The target is a PARP-type domain-containing protein from Candidatus Rokubacteria bacterium.

Target sequence: MDEDVARQLIHQKLHEGRLPRSRAVDIWVAPGDGQVCDGCGTAIARKQQIVWGIATRDRTSLQFHEDCFQIWDAERLVLAPREPDGGKSPA

Starting minibinder: SPFYLKGLSSRQLREASREAAREYADTELGRELAAALEAGDEDDYKYWLVKIYLNYGFIPSFLRQ

Predicted starting complex, target first:
Amino acid sequence: MDEDVARQLIHQKLHEGRLPRSRAVDIWVAPGDGQVCDGCGTAIARKQQIVWGIATRDRTSLQFHEDCFQIWDAERLVLAPREPDGGKSPA
Amino acid sequence: SPFYLKGLSSRQLREASREAAREYADTELGRELAAALEAGDEDDYKYWLVKIYLNYGFIPSFLRQ
Repeated sequence: MDEDVARQLIHQKLHEGRLPRSRAVDIWVAPGDGQVCDGCGTAIARKQQIVWGIATRDRTSLQFHEDCFQIWDAERLVLAPREPDGGKSPA
Repeated sequence: SPFYLKGLSSRQLREASREAAREYADTELGRELAAALEAGDEDDYKYWLVKIYLNYGFIPSFLRQ
């Protein structure tokens, strides 16, 4: 129901640099407890799962709904290959 | 109950990852996990294990008791 809205928000945040594009490490999955999702900005309820991680290059702490984690993880790859820095030649 | 990575030792994560790699060997995620295990990179195979859990609902046999 909110998946398309969440994807648009996550895509925009990635484009604006408000979400990191590097892979998450130190990942945990646990029950939610009202934490705010870094993807869609809504609370992660107790009946939902939270995915925590630390982005490798930015060392940014992340927390997501399961679905938002999957969206972010996929979208960050799309953006990263297109423009590592605009002037970088791919090998 | 749900599979939570928190509280698992490095040995348990490696065992879960080997089991998942065998069970999902015919999938892209399973092949990535197997490659990460071969490389010995714990952060890498932990990442692919989470992806397998989220996509397929995998739970290692040692947690199903």

All structures and binding outcomes here are computed predictions, untested by experiment.

What does F3Y+Y4A do in the binder's N-terminal loop, where F3 only grazes target V29 and Y4 rests against target V29, A30 and P31?

Prediction: The mutant ranks about level with the starting design, which is retained. Neither Y3 nor A4 keeps a steady hold on the target. The ring at position 4 may be dispensable here, although the two edits could also offset each other.

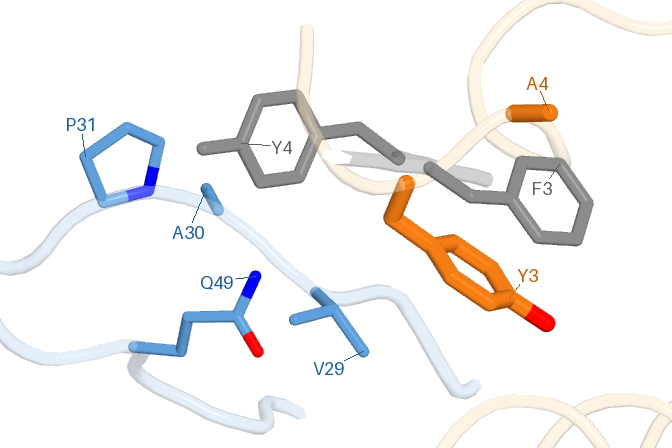
F3Y+Y4A near target V29, A30 and P31, with old side chains in gray, new ones in orange and target residues in blue. Here and below, any dashes link polar atoms that lie close in one sampled model; only those that persist from model to model count as bonds in the text.

How about Y4L+K6R, which replaces the same tyrosine on target V29, A30 and P31, along with a lysine lying against target W28?

Prediction: Binding is expected to stay much the same, and neither edit is kept. L4 reaches only target A30, R6 still meets target W28, and binder P2 now touches target P31. The loop seems to exchange some contacts for others of similar value.

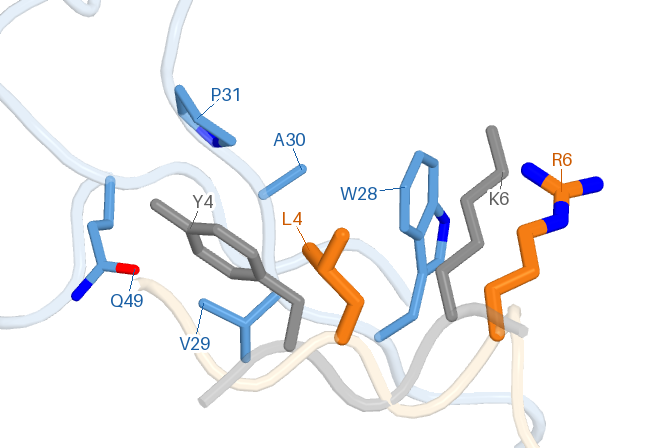
Y4L+K6R beside target W28, V29, A30 and P31.

In the binder's third helix, K51 hydrogen-bonds to target Q70 and forms a salt bridge with target D73, while L54 nestles among target V51, E66, F69 and Q70. What follows from K51A+L54P?

Prediction: This mutant ranks far worse than the starting design, and no reliable bound arrangement emerges. Alanine cannot supply lysine's polar contacts, and proline tends to break a helix, so either edit could be responsible.

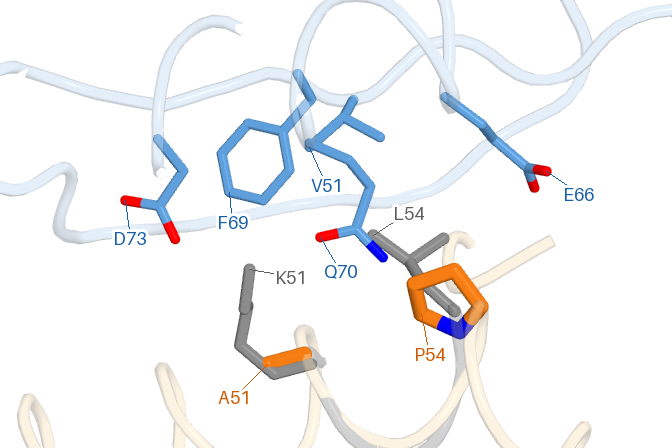
K51A+L54P laid onto the earlier design's pose, by target V51, E66, F69, Q70 and D73.

On the same helix, Y47 lies against target R23, I27 and D73 and hydrogen-bonds to that aspartate. How does Y47R fare?

Prediction: The edit is predicted to weaken binding and is set aside. The binder's placement becomes uncertain, so no new contacts can be trusted. Arginine could in principle pair with target D73, but in this sequence that apparently does not make up for losing the aromatic ring.

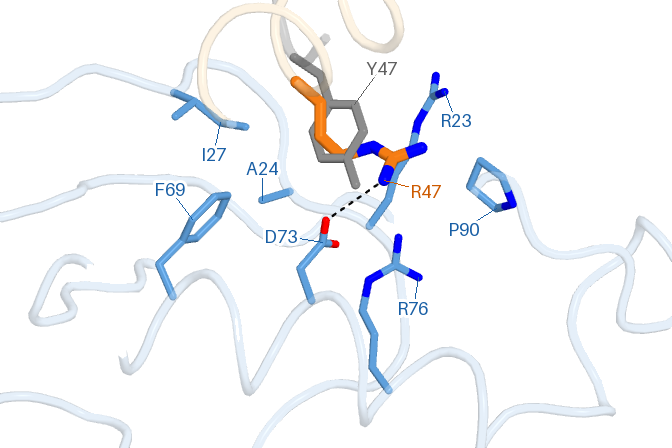
Y47R with target R23, I27, D73 and R76.

What happens with K6L+D44Y, given that binder K6 leans on target W28 and binder D44, in the third helix, makes a salt bridge with target R23?

Prediction: The pair underperforms the starting design in silico, leaving the binding geometry unresolved. Tyrosine cannot replace the negative charge facing target R23, which is a plausible cost, but the share due to K6L cannot be separated out.

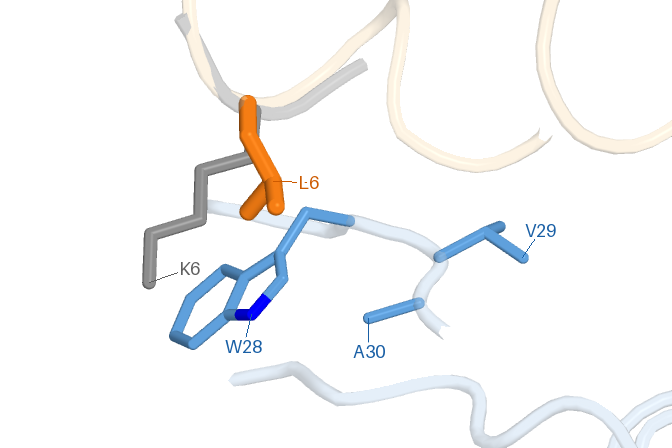
The K6L edit next to target W28, V29 and A30.

Binder K46, also in the third helix, touches target I27 and hydrogen-bonds to its backbone, while its neighbor Y47 meets target R23, I27 and D73. What comes of K46V+Y47D?

Prediction: The mutant is expected to be a much weaker binder, with no dependable fit to the target, so the starting design remains the best so far. Valine has no side-chain hydrogen-bond donor, and aspartate would bring a negative charge toward target D73. Both changes may hurt.

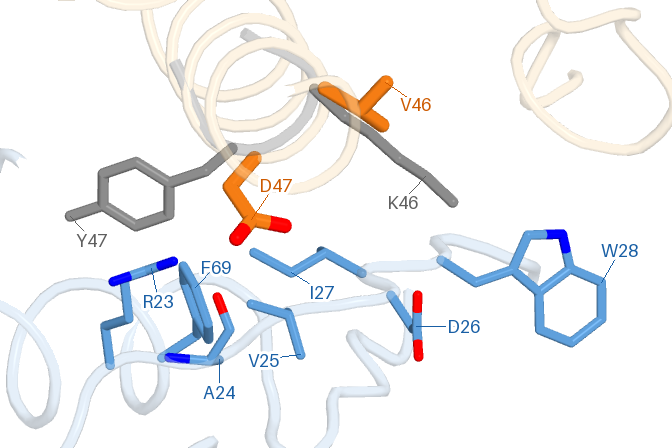
K46V+Y47D among target R23, V25, D26 and I27.

And Y4F+L54S? The binder's Y4 covers target V29, A30 and P31, and its L54 contacts target V51, E66, F69 and Q70.

Prediction: Together the edits are predicted to diminish binding sharply, and the complex cannot be modelled with confidence. Since position 4 has accepted larger changes in other pairs, suspicion falls on the small, polar serine facing a partly hydrophobic patch, though it is not tested alone.

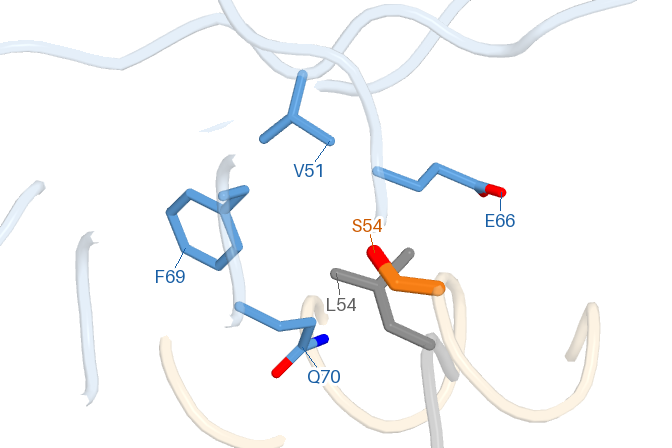
The L54S edit facing target V51, E66, F69 and Q70.

What if two earlier edits meet in F3Y+Y47R? Binder F3 scarcely reaches target V29, and binder Y47 sits on target R23, I27 and D73.

Prediction: The mutant outperforms the starting design in silico and becomes the best design so far. Y3 settles on target W28 and A30. R47 touches target I27 and forms a salt bridge with target D73, though near the target's like-charged R76.

Elsewhere, binder P2 meets target P31, and binder D41 pairs with target R23. Binder Y4 gives up target A30 and P31 for a backbone-to-backbone hydrogen bond with V29, and binder K51 loses its bond to target Q70. Because Y47R alone ranks worse, F3Y makes the difference in this setting, perhaps by reseating the loop along the target's strand.

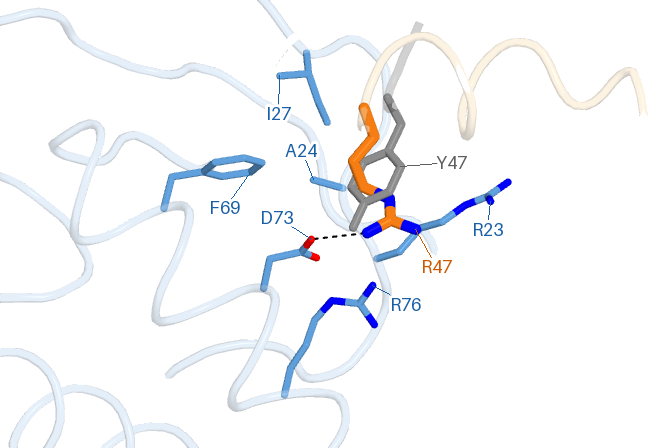
The Y47R edit of F3Y+Y47R, with target R23, I27, D73 and R76.

In this design, binder L54 touches target V51, E66 and Q70. Does L54I, a swap between isomers, matter?

Prediction: It ranks worse, and leucine stays. I54 keeps target E66 and Q70 but loses V51, while binder Y4 no longer presses against target V29. Branching closer to the backbone may leave isoleucine short of the target's valine.

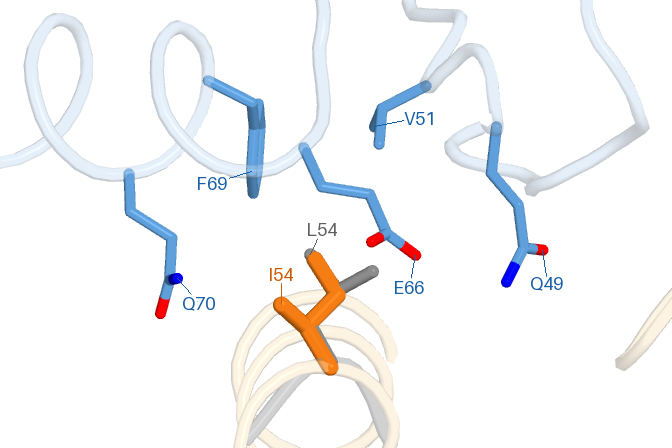
L54I beside target V51, E66, F69 and Q70.

Next door in the helix, Y53 lies against target V29 and Q49 and hydrogen-bonds to the glutamine. What is the effect of Y53K?

Prediction: Binding is predicted to weaken greatly, with no clear docking position, and the edit is dropped. A flexible, charged lysine probably cannot stand in for a ring that both covers a valine and holds out a hydroxyl.

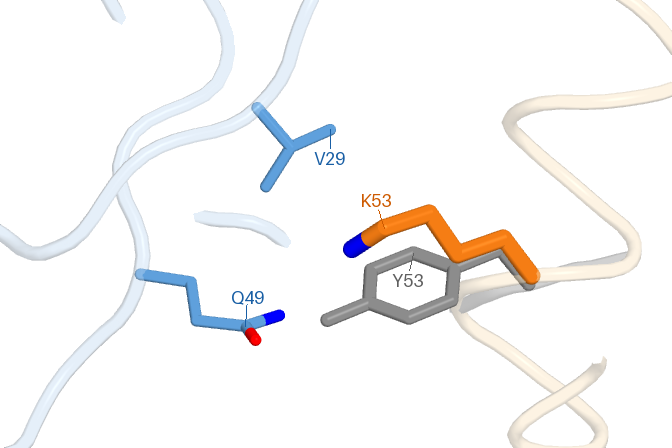
Y53K superimposed on the earlier design's pose, with target V29 and Q49.

Binder K46 still touches target I27 and donates a hydrogen bond to its backbone. What does K46R change?

Prediction: The edit is predicted to boost binding substantially, and it joins F3Y+Y47R in the best design so far. R46 preserves both interactions with target I27 and also rests against target D26. Its broad guanidinium group likely covers more surface, and a positive charge suits that acidic neighbor.

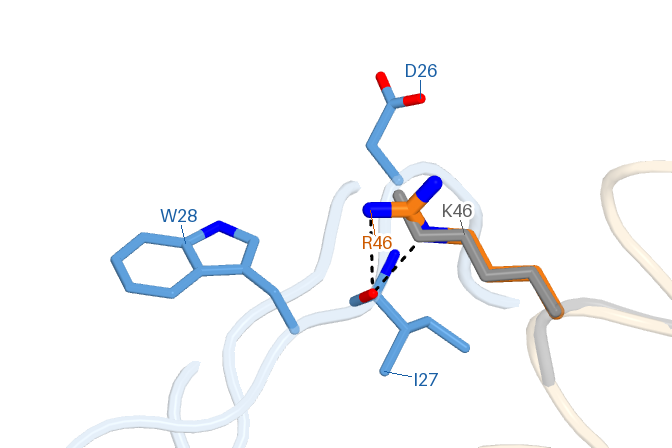
K46R alongside target D26, I27 and W28.

Where does S10R+L54I land? Binder S10, in the first helix, has no lasting target contact, while binder L54 now touches target V29, V51, E66 and Q70.

Prediction: This mutant is expected to be a stronger binder, and both edits are carried forward. R10 makes no stable contact, and I54 touches only target E66 and Q70. However, binder V50 gains target V29, V51 and F69, and binder D43 no longer sits close to the like charge of target D26.

V50 may be taking over the hydrophobic patch. L54I alone ranks worse before K46R is present, so the gain could depend on that background, on S10R or on both.

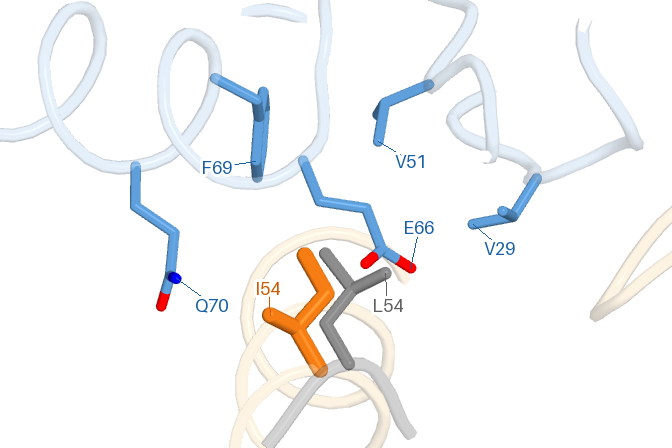
The L54I edit of S10R+L54I, with target V29, V51, E66, F69 and Q70.

Back in the binder's loop, Y4 contacts target V29 and shares a backbone hydrogen bond with it, while L5 just brushes target I27 and W28. How does Y4S+L5T compare?

Prediction: It ranks far below the best design so far. T5 takes over the backbone pairing with target V29, and S4 touches target A30, suggesting that the loop slips by one residue. New hydrogen bonds form, but binder Y3 leaves target W28 and A30, binder D44 loses its salt bridge to target R23, and binder D43 again approaches the charge of target D26. Those costs apparently outweigh the added bonds.

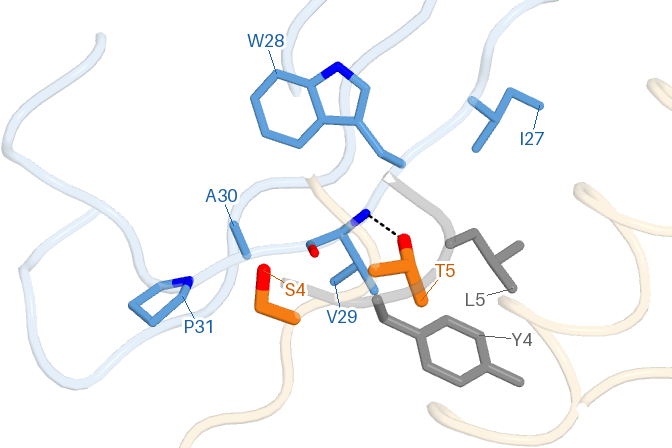
Y4S+L5T along target I27, W28, V29, A30 and P31.

What about L5A+Y53F? Binder L5 only skims target I27 and W28, whereas binder Y53 contacts target V29 and Q49, with a hydrogen bond to the latter.

Prediction: The mutant underperforms by a wide margin in silico and is discarded, with no convincing bound structure. Phenylalanine lacks the hydroxyl for target Q49, a loss that would also fit the Y53K result, but shortening L5 may contribute.

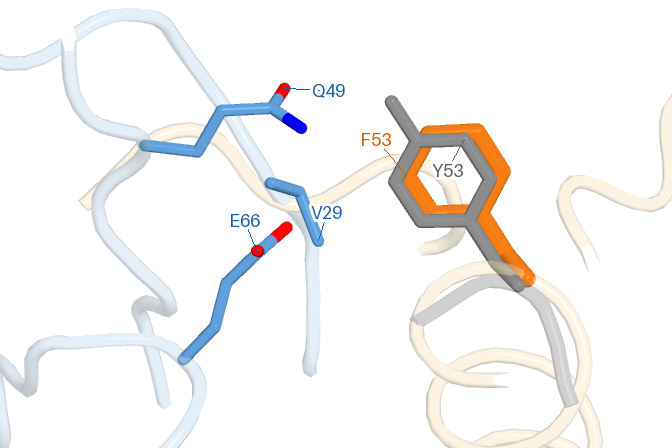
The Y53F edit overlaid on the earlier design's pose, near target V29, Q49 and E66.

L5Y+I54L enlarges the loop residue that skims target I27 and W28, and restores leucine where I54 meets target E66 and Q70. Which way does it go?

Prediction: A far weaker binder is expected, its position on the target is in doubt, and neither edit is kept. Leucine at 54 is compatible with earlier designs, so the bulky Y5 may be disturbing the loop. A preference for isoleucine in the present sequence is also possible.

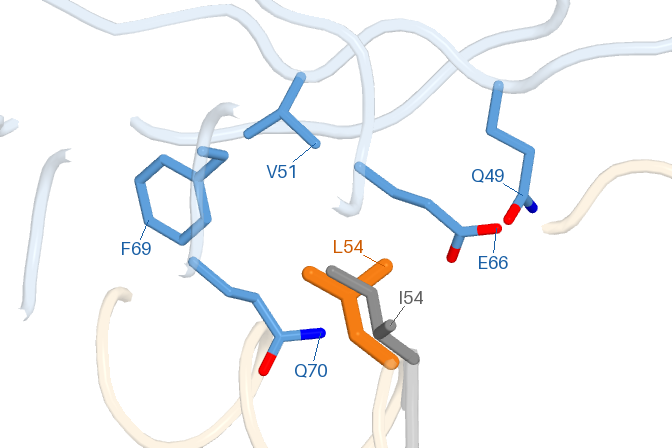
The I54L edit by target V51, E66, F69 and Q70.

Binder D41, in the loop before the third helix, forms a salt bridge with target R23. What does D41H do?

Prediction: The ranking is essentially unchanged, and D41 stays. H41 has no persistent target contact, so this bridge seems to add little, perhaps because binder D44 also pairs with target R23.

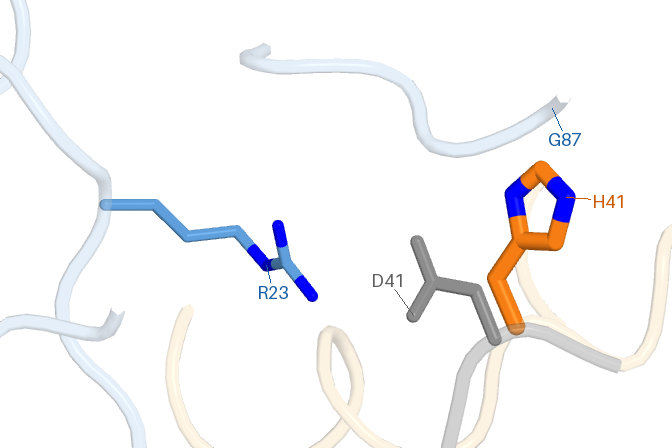
D41H with target R23 and G87.

The best design overall carries F3Y+S10R+K46R+Y47R+L54I. It ranks far better than the starting design, and its interface is predicted with confidence.

Final sequence: SPYYLKGLSRRQLREASREAAREYADTELGRELAAALEAGDEDDYRRWLVKIYINYGFIPSFLRQ

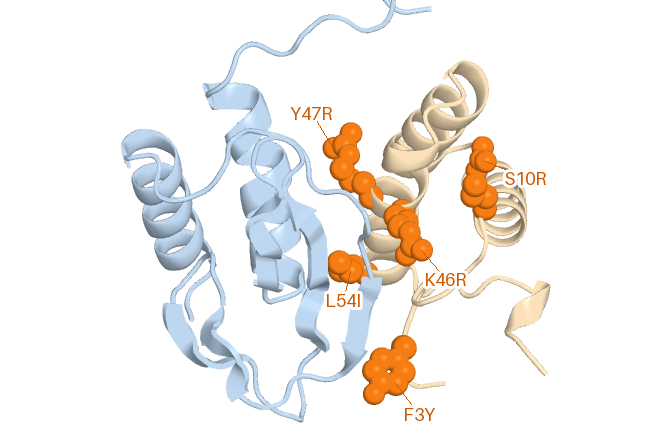
The whole final complex, with the target in pale blue, the binder in pale orange and side chains that differ from the start as orange spheres.

So what does this target want from a binder? The predictions favor a loop running along target W28 to P31, with binder Y3 lying on W28, A30 and P31, and the backbone of binder Y4 paired with target V29. In the third helix they favor arginine at 46, the clearest gain from a single edit, against target D26 and I27. Tyrosine is preferred at binder position 53, offering a ring to target V29 and a hydrogen bond to target Q49.

Nonpolar side chains suit binder positions 50 and 54, with V50 covering target I27, V29, V51 and F69. The choice between leucine and isoleucine at 54 appears to depend on the surrounding sequence. Complementary charges border this patch: binder R47 and K51 face target D73, and binder D44 and the more dispensable D41 face target R23. Arginine at 47 is favored only in the company of Y3.

The predictions disfavor lysine at 53, as well as mutants that put proline or serine at 54, place an acid at 47, remove the charge at 44 or 51, or replace L5. Apart from Y53K, these warnings come from paired edits, so the blame on any one residue remains an inference.